The target is the response regulatory protein ypdB from Pseudomonadota.

Target sequence: MEAFELEAFDYILKPYQESRIINMLQKLTGAWQQQQQVSAGTGAAANPARENDTINLVKDERIIVTSIHDIYYAEAHEKMTFVYTRKESFVMPMNITEFCNKLPPAHFFRCHRSYCVNLNKIREIEPWFNNTYILRLRDLEFQVPVSRSKVKEFRQLMHL

Starting minibinder sequence: PFVDEFIQYVEDRMLARAAPYAALGFSRRDKREMDRVVERMAAEIRAARSREEMFRLGRRFAEEFGELLDRFVERILRARQ

Backbone model:
């Protein structure tokens, strides 16, 4: 119930940047629904038993076997997760908690309720407002925030 | 516990809203003004008497933060012309 109320609250607050993301999701949801029928037959494809350093990502109608070392960060959007490499993005049919749990915790950190980051891709760590950090990644223009509730754990991991 | 969880949710939303603009280089004064909005938001939400009031406060402060952010971004971009 509380999670439903928070989802309703978040929906009301998505007036600007979320419109662009929603438009992209609408395109991907159509293709994703077809891919989900195929992926339902291979729903265990993100199974870690295949290889420790790869994960199966979904793009259009294809499953792309991807090295975890190519993943820079993941971003939550409702019940789906956007996954970013240097040059492309993928949309996964799972929430970010489920997706992040499939990644090795030695390399990936849930820095924000909406973000999971590859620790080896962080180039700069800058103090941000509300006693937090903002992360600048190698090779990408996007900055990833660290939630205040995650700051203590992040500082320990990064020896700050 | 639910009140603090909601405050953290609104904080996380503000962090994500501001993150795309971090490269513009907000000053320490700008960041302090953002801190004040977060501090007021947390204090008022903790004083809320109902979940409905709490949600209304969250929306109001999210709007206030967005307006503050827009003013900073506009000022910085104008100064670069």
């Amino acid at each position: 119930m509380e999670a439903f109320e928070l989802e309703a609250f978040d929906y009301i607050l998505k007036p600007y940047q979320e419109s662009r993301i929603i438009n992209m999701l609408q395109k991907l949801t159509g293709a994703w629904q077809q891919q989900q029928q195929v992926s339902a037959g291979t729903g265990a494809a993100a199974n870690p038993a295949r290889e420790n350093d790869t994960i199966n990502l979904v793009k259009d109608e294809r499953i792309i076997v991807t090295s975890i070392h190519d993943i820079y960060y993941a971003e939550a959007h409702e019940k789906m997760t956007f996954v970013y490499t240097r040059k492309e993005s993928f949309v996964m049919p799972m929430n970010i908690t489920e997706f992040c749990n499939k990644l090795p915790p030695a390399h990936f950190f849930r820095c924000h309720r909406s973000y999971c980051v590859n620790l080896n891709k962080i180039r700069e760590i800058e103090p941000w407002f509300n006693n937090t950090y903002i992360l600048r990644l190698r090779d990408l223009e996007f900055q990833v925030p660290v939630s205040r509730s995650k700051v203590k754990e992040f500082r320990q991991l990064m020896h700050l | 516990p639910f009140v603090d969880e909601f405050i953290q949710y609104v904080e996380d939303r503000m962090l994500a809203r501001a993150a795309p603009y971090a490269a513009l280089g907000f000053s320490r004064r700008d960041k302090r003004e953002m801190d004040r909005v977060v501090e007021r938001m947390a204090a008022e939400i903790r004083a809320a008497r109902s979940r409905e009031e709490m949600f209304r406060l969250g929306r109001r402060f999210a709007e206030e933060f967005g307006e503050l952010l827009d003013r900073f971004v506009e000022r910085i971009l104008r100064a670069r012309q």

Every structure and binding outcome described here is a computed prediction, and none has been measured.

What happens with K31L, when the lysine, in the binder's second helix, forms a salt bridge with target E126, hydrogen bonds to the backbone of P127 and rests against W128? The predicted effect is positive, and this variant becomes the working design. L31 gives up those contacts and meets target F129. Binder L15 and A18 now also reach target W128, and binder D35 reaches F129. Closer nonpolar packing around these aromatic rings is probably worth more than the lysine's polar bonds, which must compete with water.

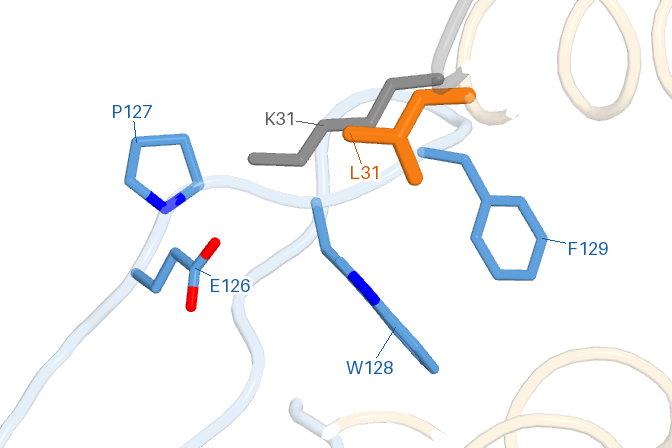
K31L beside target E126, P127, W128 and F129, with the old side chain in gray, the new one in orange and target residues in blue. The close-ups each come from a single predicted structure, whose polar contacts are dashed; the text follows the consensus of the predictions, so the two can differ.

How does the first helix take Q8E and P20R together, where Q8 only grazes target R113 and S149 and P20 has no lasting target contact? The pair outperforms the working design in silico, and both substitutions are carried forward. E8 grazes the same residues, R20 brushes target F142, and binder A19 and L31 gain contact with target W128. Removing a proline may let the helix settle, and glutamate may suit the positive charge of target R113, but neither substitution can be credited separately.

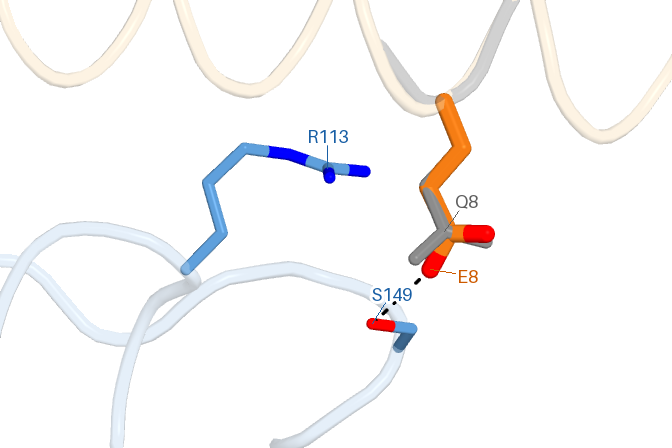
Q8E near target R113 and S149, with the old binder laid onto the new pose.

Binder F65, in the third helix, lies against target F129. Can a flexible nonpolar side chain do the same job, as in F65M? The result is a large predicted loss, so F65 stays. The variant cannot be placed reliably on the target. A rigid aromatic ring may be needed to cradle target F129, to brace the binder's own helices, or both.

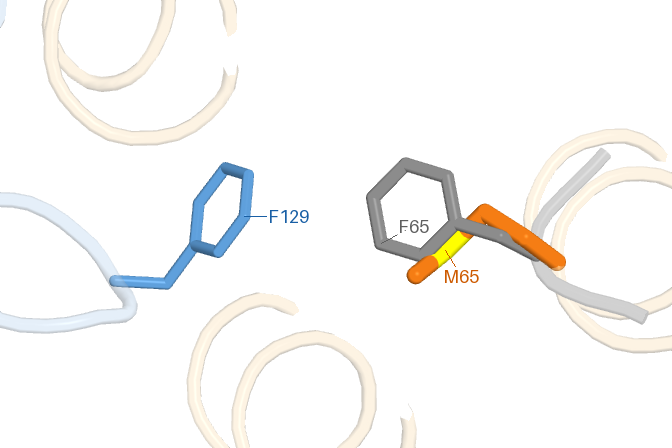
F65M and target F129, with the variant laid onto the earlier design's pose.

What if E11W puts a large aromatic group in the first helix, where the glutamate forms a salt bridge with target R148? The predicted effect is neutral, and the working design keeps E11. The binder shifts, W11 lies against target N130 and R148, and binder R20 forms a salt bridge with target E75. These new interactions may roughly repay the lost charge pair.

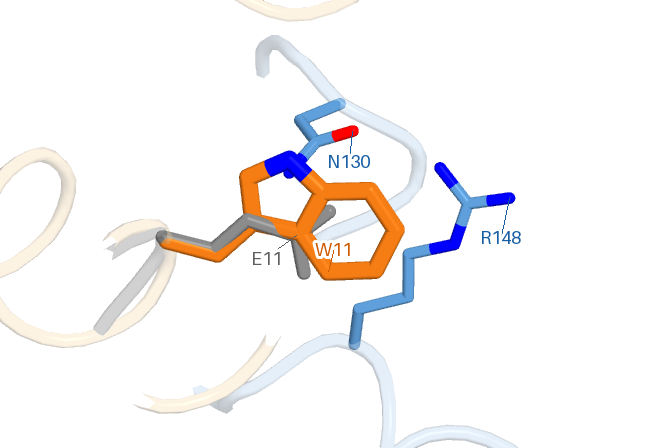
E11W beside target N130 and R148, with the old binder overlaid on the new pose.

Binder Y21, late in the first helix, has no consistent partner on the target. What does Y21P do? It underperforms in silico and is set aside. P21 skims target Q143, while its neighbor A22 loses its packing against target I134 and Q143. Proline lacks the backbone hydrogen that a helical hydrogen bond needs, so it plausibly distorts the turn that presents A22.

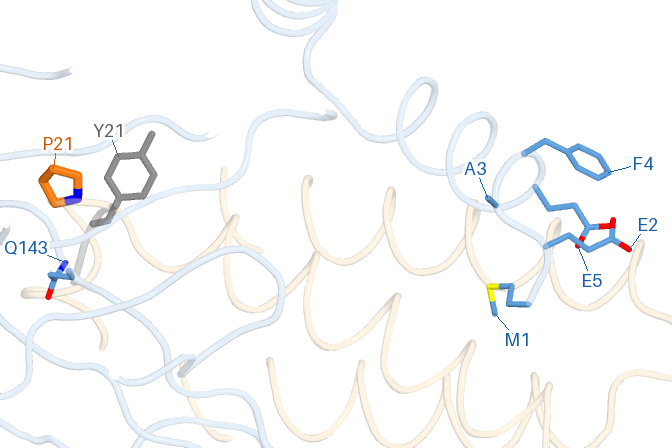
Y21P with target Q143 and residues M1 through E5.

Binder D12 lies against target H112 and R113, with a backbone hydrogen bond to the former and a salt bridge to the latter, while binder A19 touches target W128 and P145. What follows from making D12T and A19M together in the first helix? The predicted effect is strongly negative, and neither is kept. T12 has no stable target contact, whereas M19 retains the alanine's partners. The pose moves: binder A22 and A23 gain backbone hydrogen bonds to target R136 and Q143, but binder Y9 leaves target R113, and binder L15 leaves target T132 and P145. Losing the aspartate's anchoring is a likely cause, though the bulkier methionine could also displace the helix.

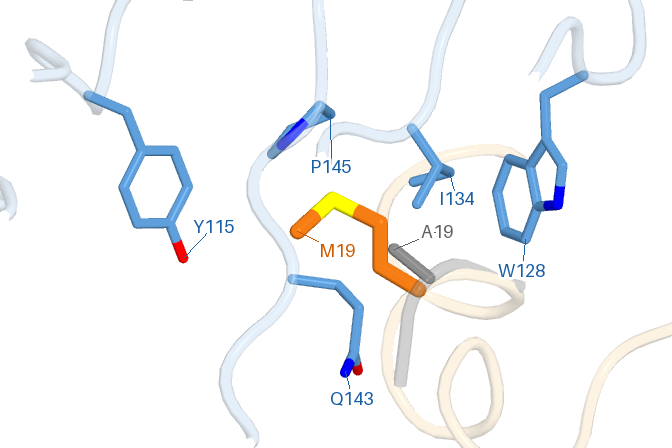
A19M among target Y115, W128, I134, Q143 and P145, with the old binder laid onto the new pose.

Does reversing a charge with R59E matter in the third helix, where the arginine lightly touches target F9 and Y16? The variant performs about the same in silico, so R59 remains. E59 makes no persistent target contact, and binder R20 pairs with target E75. Position 59 seems too peripheral for its charge to count for much.

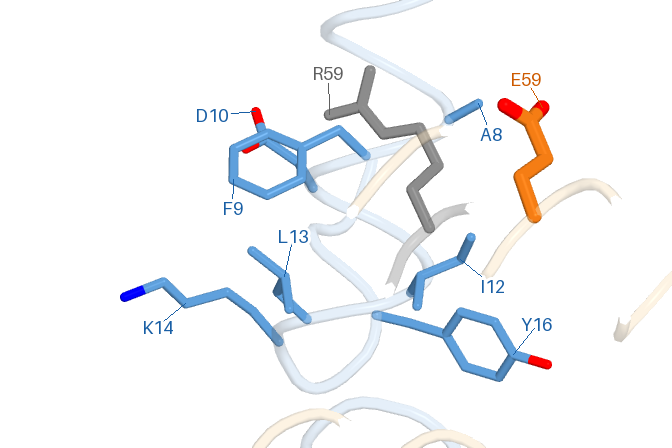
R59E near target F9, D10, I12, L13 and Y16.

Binder F26, in a loop, touches target W128, and binder L31 touches both W128 and F129. How do the larger side chains of F26W and L31Y fare? Together they bring a predicted loss and are dropped. Y31 keeps the leucine's partners and adds a hydrogen bond to target W128, but W26 has no regular contact. Binder A19 and A22 also lose target W128, and binder L15 loses target P145. Added bulk at either position may crowd the first helix away from its site.

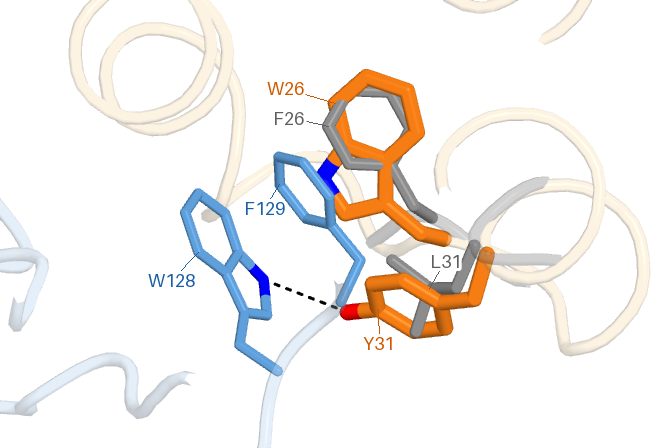
L31Y and F26W around target W128 and F129, with the old binder overlaid on the new pose.

What about R17N, at a first-helix position that makes no sustained contact with the target? This variant underperforms by a wide margin in silico, and R17 is retained. No dependable bound arrangement emerges, and the interface contacts do not explain why. Arginine favors helices more than asparagine does and may also support the fold through interactions within the binder.

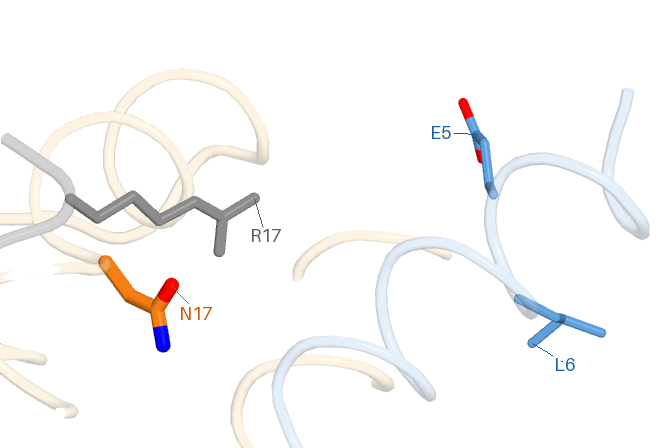
R17N with target E5 and L6.

Binder Y21 has no steady target partner, while F55 in the third helix rests on target Y16. What comes of combining Y21H and F55Y? There is no appreciable predicted gain or loss, and the working design is unchanged. Neither new side chain holds a target contact. The contact with target Y16 therefore looks dispensable, and histidine, unlike proline, probably leaves the backbone at position 21 intact.

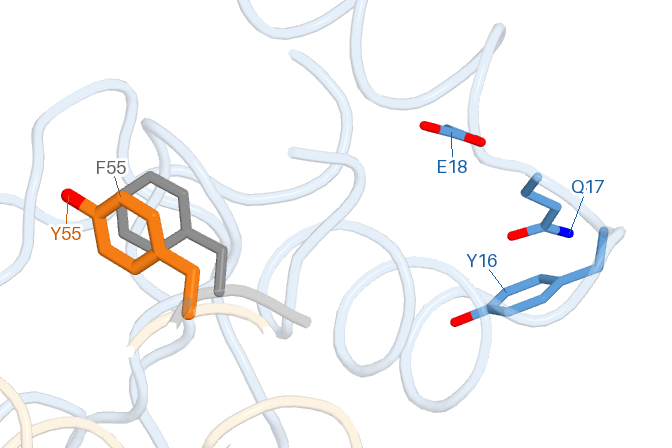
F55Y beside target Y16, Q17 and E18.

How does the design respond when L31V shortens the side chain that meets target W128 and F129? The predicted effect is negligible, so L31 stays. V31 still reaches both rings. This suggests that the position needs a modest nonpolar group more than it needs leucine's exact shape.

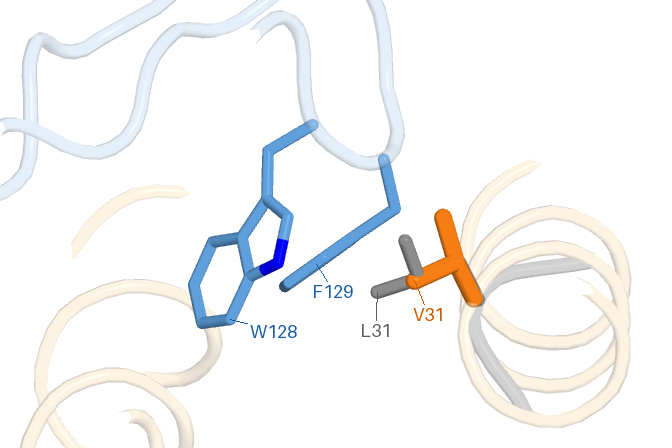
L31V with target W128 and F129, the old binder laid onto the new pose.

Near the end of the first helix, binder A23 just brushes target E141 and Q143, and binder Y21 has no regular contact. What if Y21H is paired with A23R? The variant roughly matches the working design in silico and is not adopted. H21 stays unengaged, R23 makes a backbone hydrogen bond to target Q143, and binder F2 and R13 pick up target E2 and L13, respectively. These additions lie away from the aromatic patch, which may be why they add little.

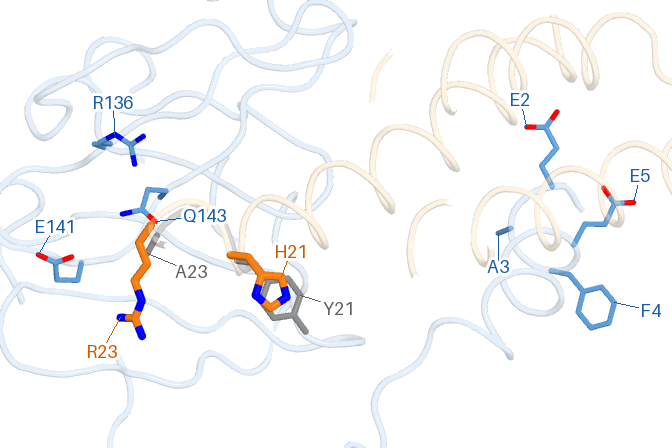
A23R and Y21H with target R136, E141, Q143 and residues E2 through E5.

Binder L15, in the first helix, nestles among target H112, W128, F129, T132, P145 and S147. Binder D35, in the second, touches target F129 and hydrogen bonds to the backbone of N130. What do L15E and D35S do together? The predicted loss is large, and both are discarded. The variant has no trustworthy docked position. Burying a charge in the leucine's largely nonpolar pocket is the likeliest cause, although the serine's share cannot be separated out.

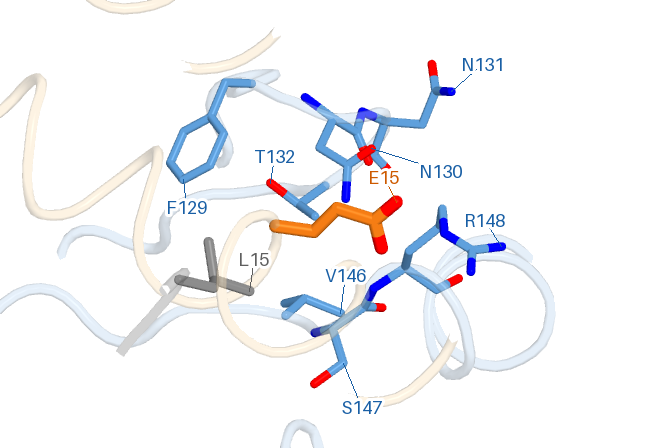
L15E near target F129, T132, V146 and S147, with the variant laid onto the earlier design's pose.

What does A23R do alone, replacing the alanine that skims target E141 and Q143? The prediction is essentially unchanged, and A23 remains. R23 now lies against target E141 and forms a salt bridge with it. An exposed charge pair at the rim may barely repay the cost of shedding water and immobilizing a long side chain.

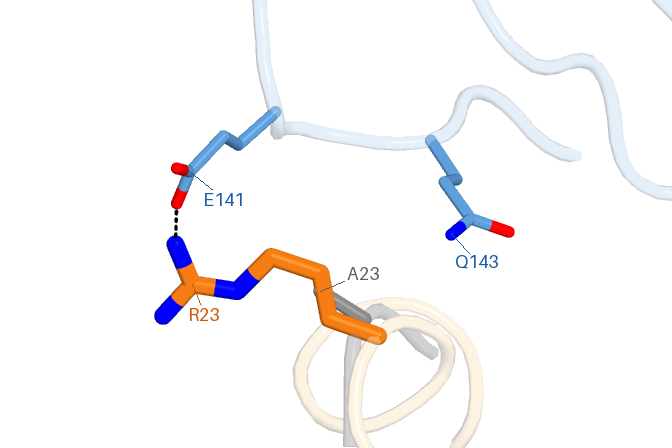
A23R beside target E141 and Q143.

Binder F2, at the start of the first helix, has no stable target contact, whereas binder D35 meets target F129 and bonds to the N130 backbone. How does F2R with D35V turn out? The predicted effect is negative, so neither is carried forward. R2 grazes target M1, and V35 keeps target F129 but lacks the hydrogen bond. The binder shifts, its R20 pairing with target E75 and its V38 losing target F129. The aspartate's bond may help align the second helix, though F2R could contribute to the loss.

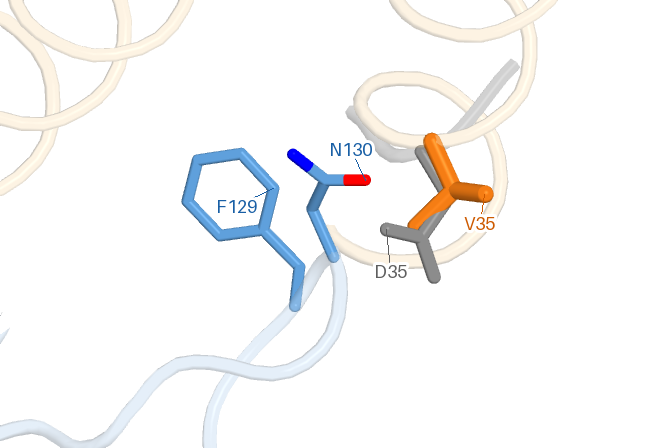
D35V next to target F129 and N130.

Neither R13 nor R17 in the working design's first helix holds a lasting target contact. What is the effect of R13W with R17H? The pair underperforms severely in silico, and both arginines stay. No reliable pose is found, so contacts offer no explanation. Both variants that replace R17 fare very poorly, which hints at a structural role for it, but the tryptophan may do harm of its own.

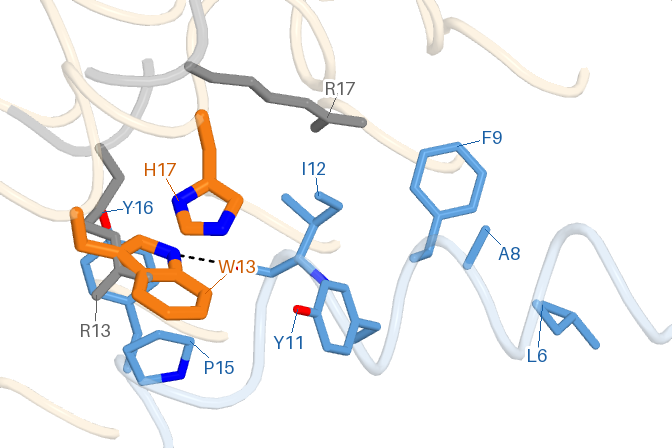
R13W and R17H with target L6, F9, I12, Y16 and nearby residues.

The best design overall carries Q8E, P20R and K31L. It outperforms the starting design in silico, and its interface is predicted with confidence.

Final sequence: PFVDEFIEYVEDRMLARAARYAALGFSRRDLREMDRVVERMAAEIRAARSREEMFRLGRRFAEEFGELLDRFVERILRARQ

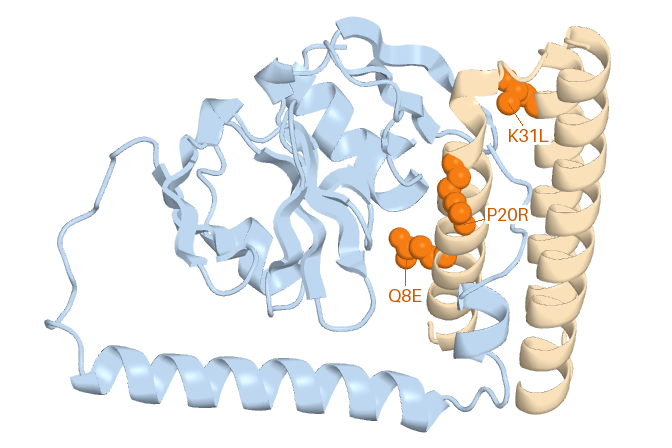
The whole final complex, with the target in pale blue, the binder in pale orange and the side chains that differ from the start as orange spheres.

The predictions favor a binder that wraps target W128 and F129 in closely fitted nonpolar side chains. Binder L15 sits at the center, with small alanines at 18, 19 and 22, phenylalanines at 26 and 65, and M34 and V38 alongside. Leucine or valine suits position 31, while methionine is a poor stand-in for F65.

Around that core, the favored design keeps binder D12 against target H112 and R113, and binder D35 bonded to target N130, although each is only replaced alongside another substitution. It also keeps R17 and includes the E8 and R20 pair. The substitutions tried at binder positions 11, 23, 55 and 59 make little predicted difference. The predictions argue against proline at 21 and, less certainly because the substitutions come in pairs, against a charge at 15 or larger rings at 26 and 31.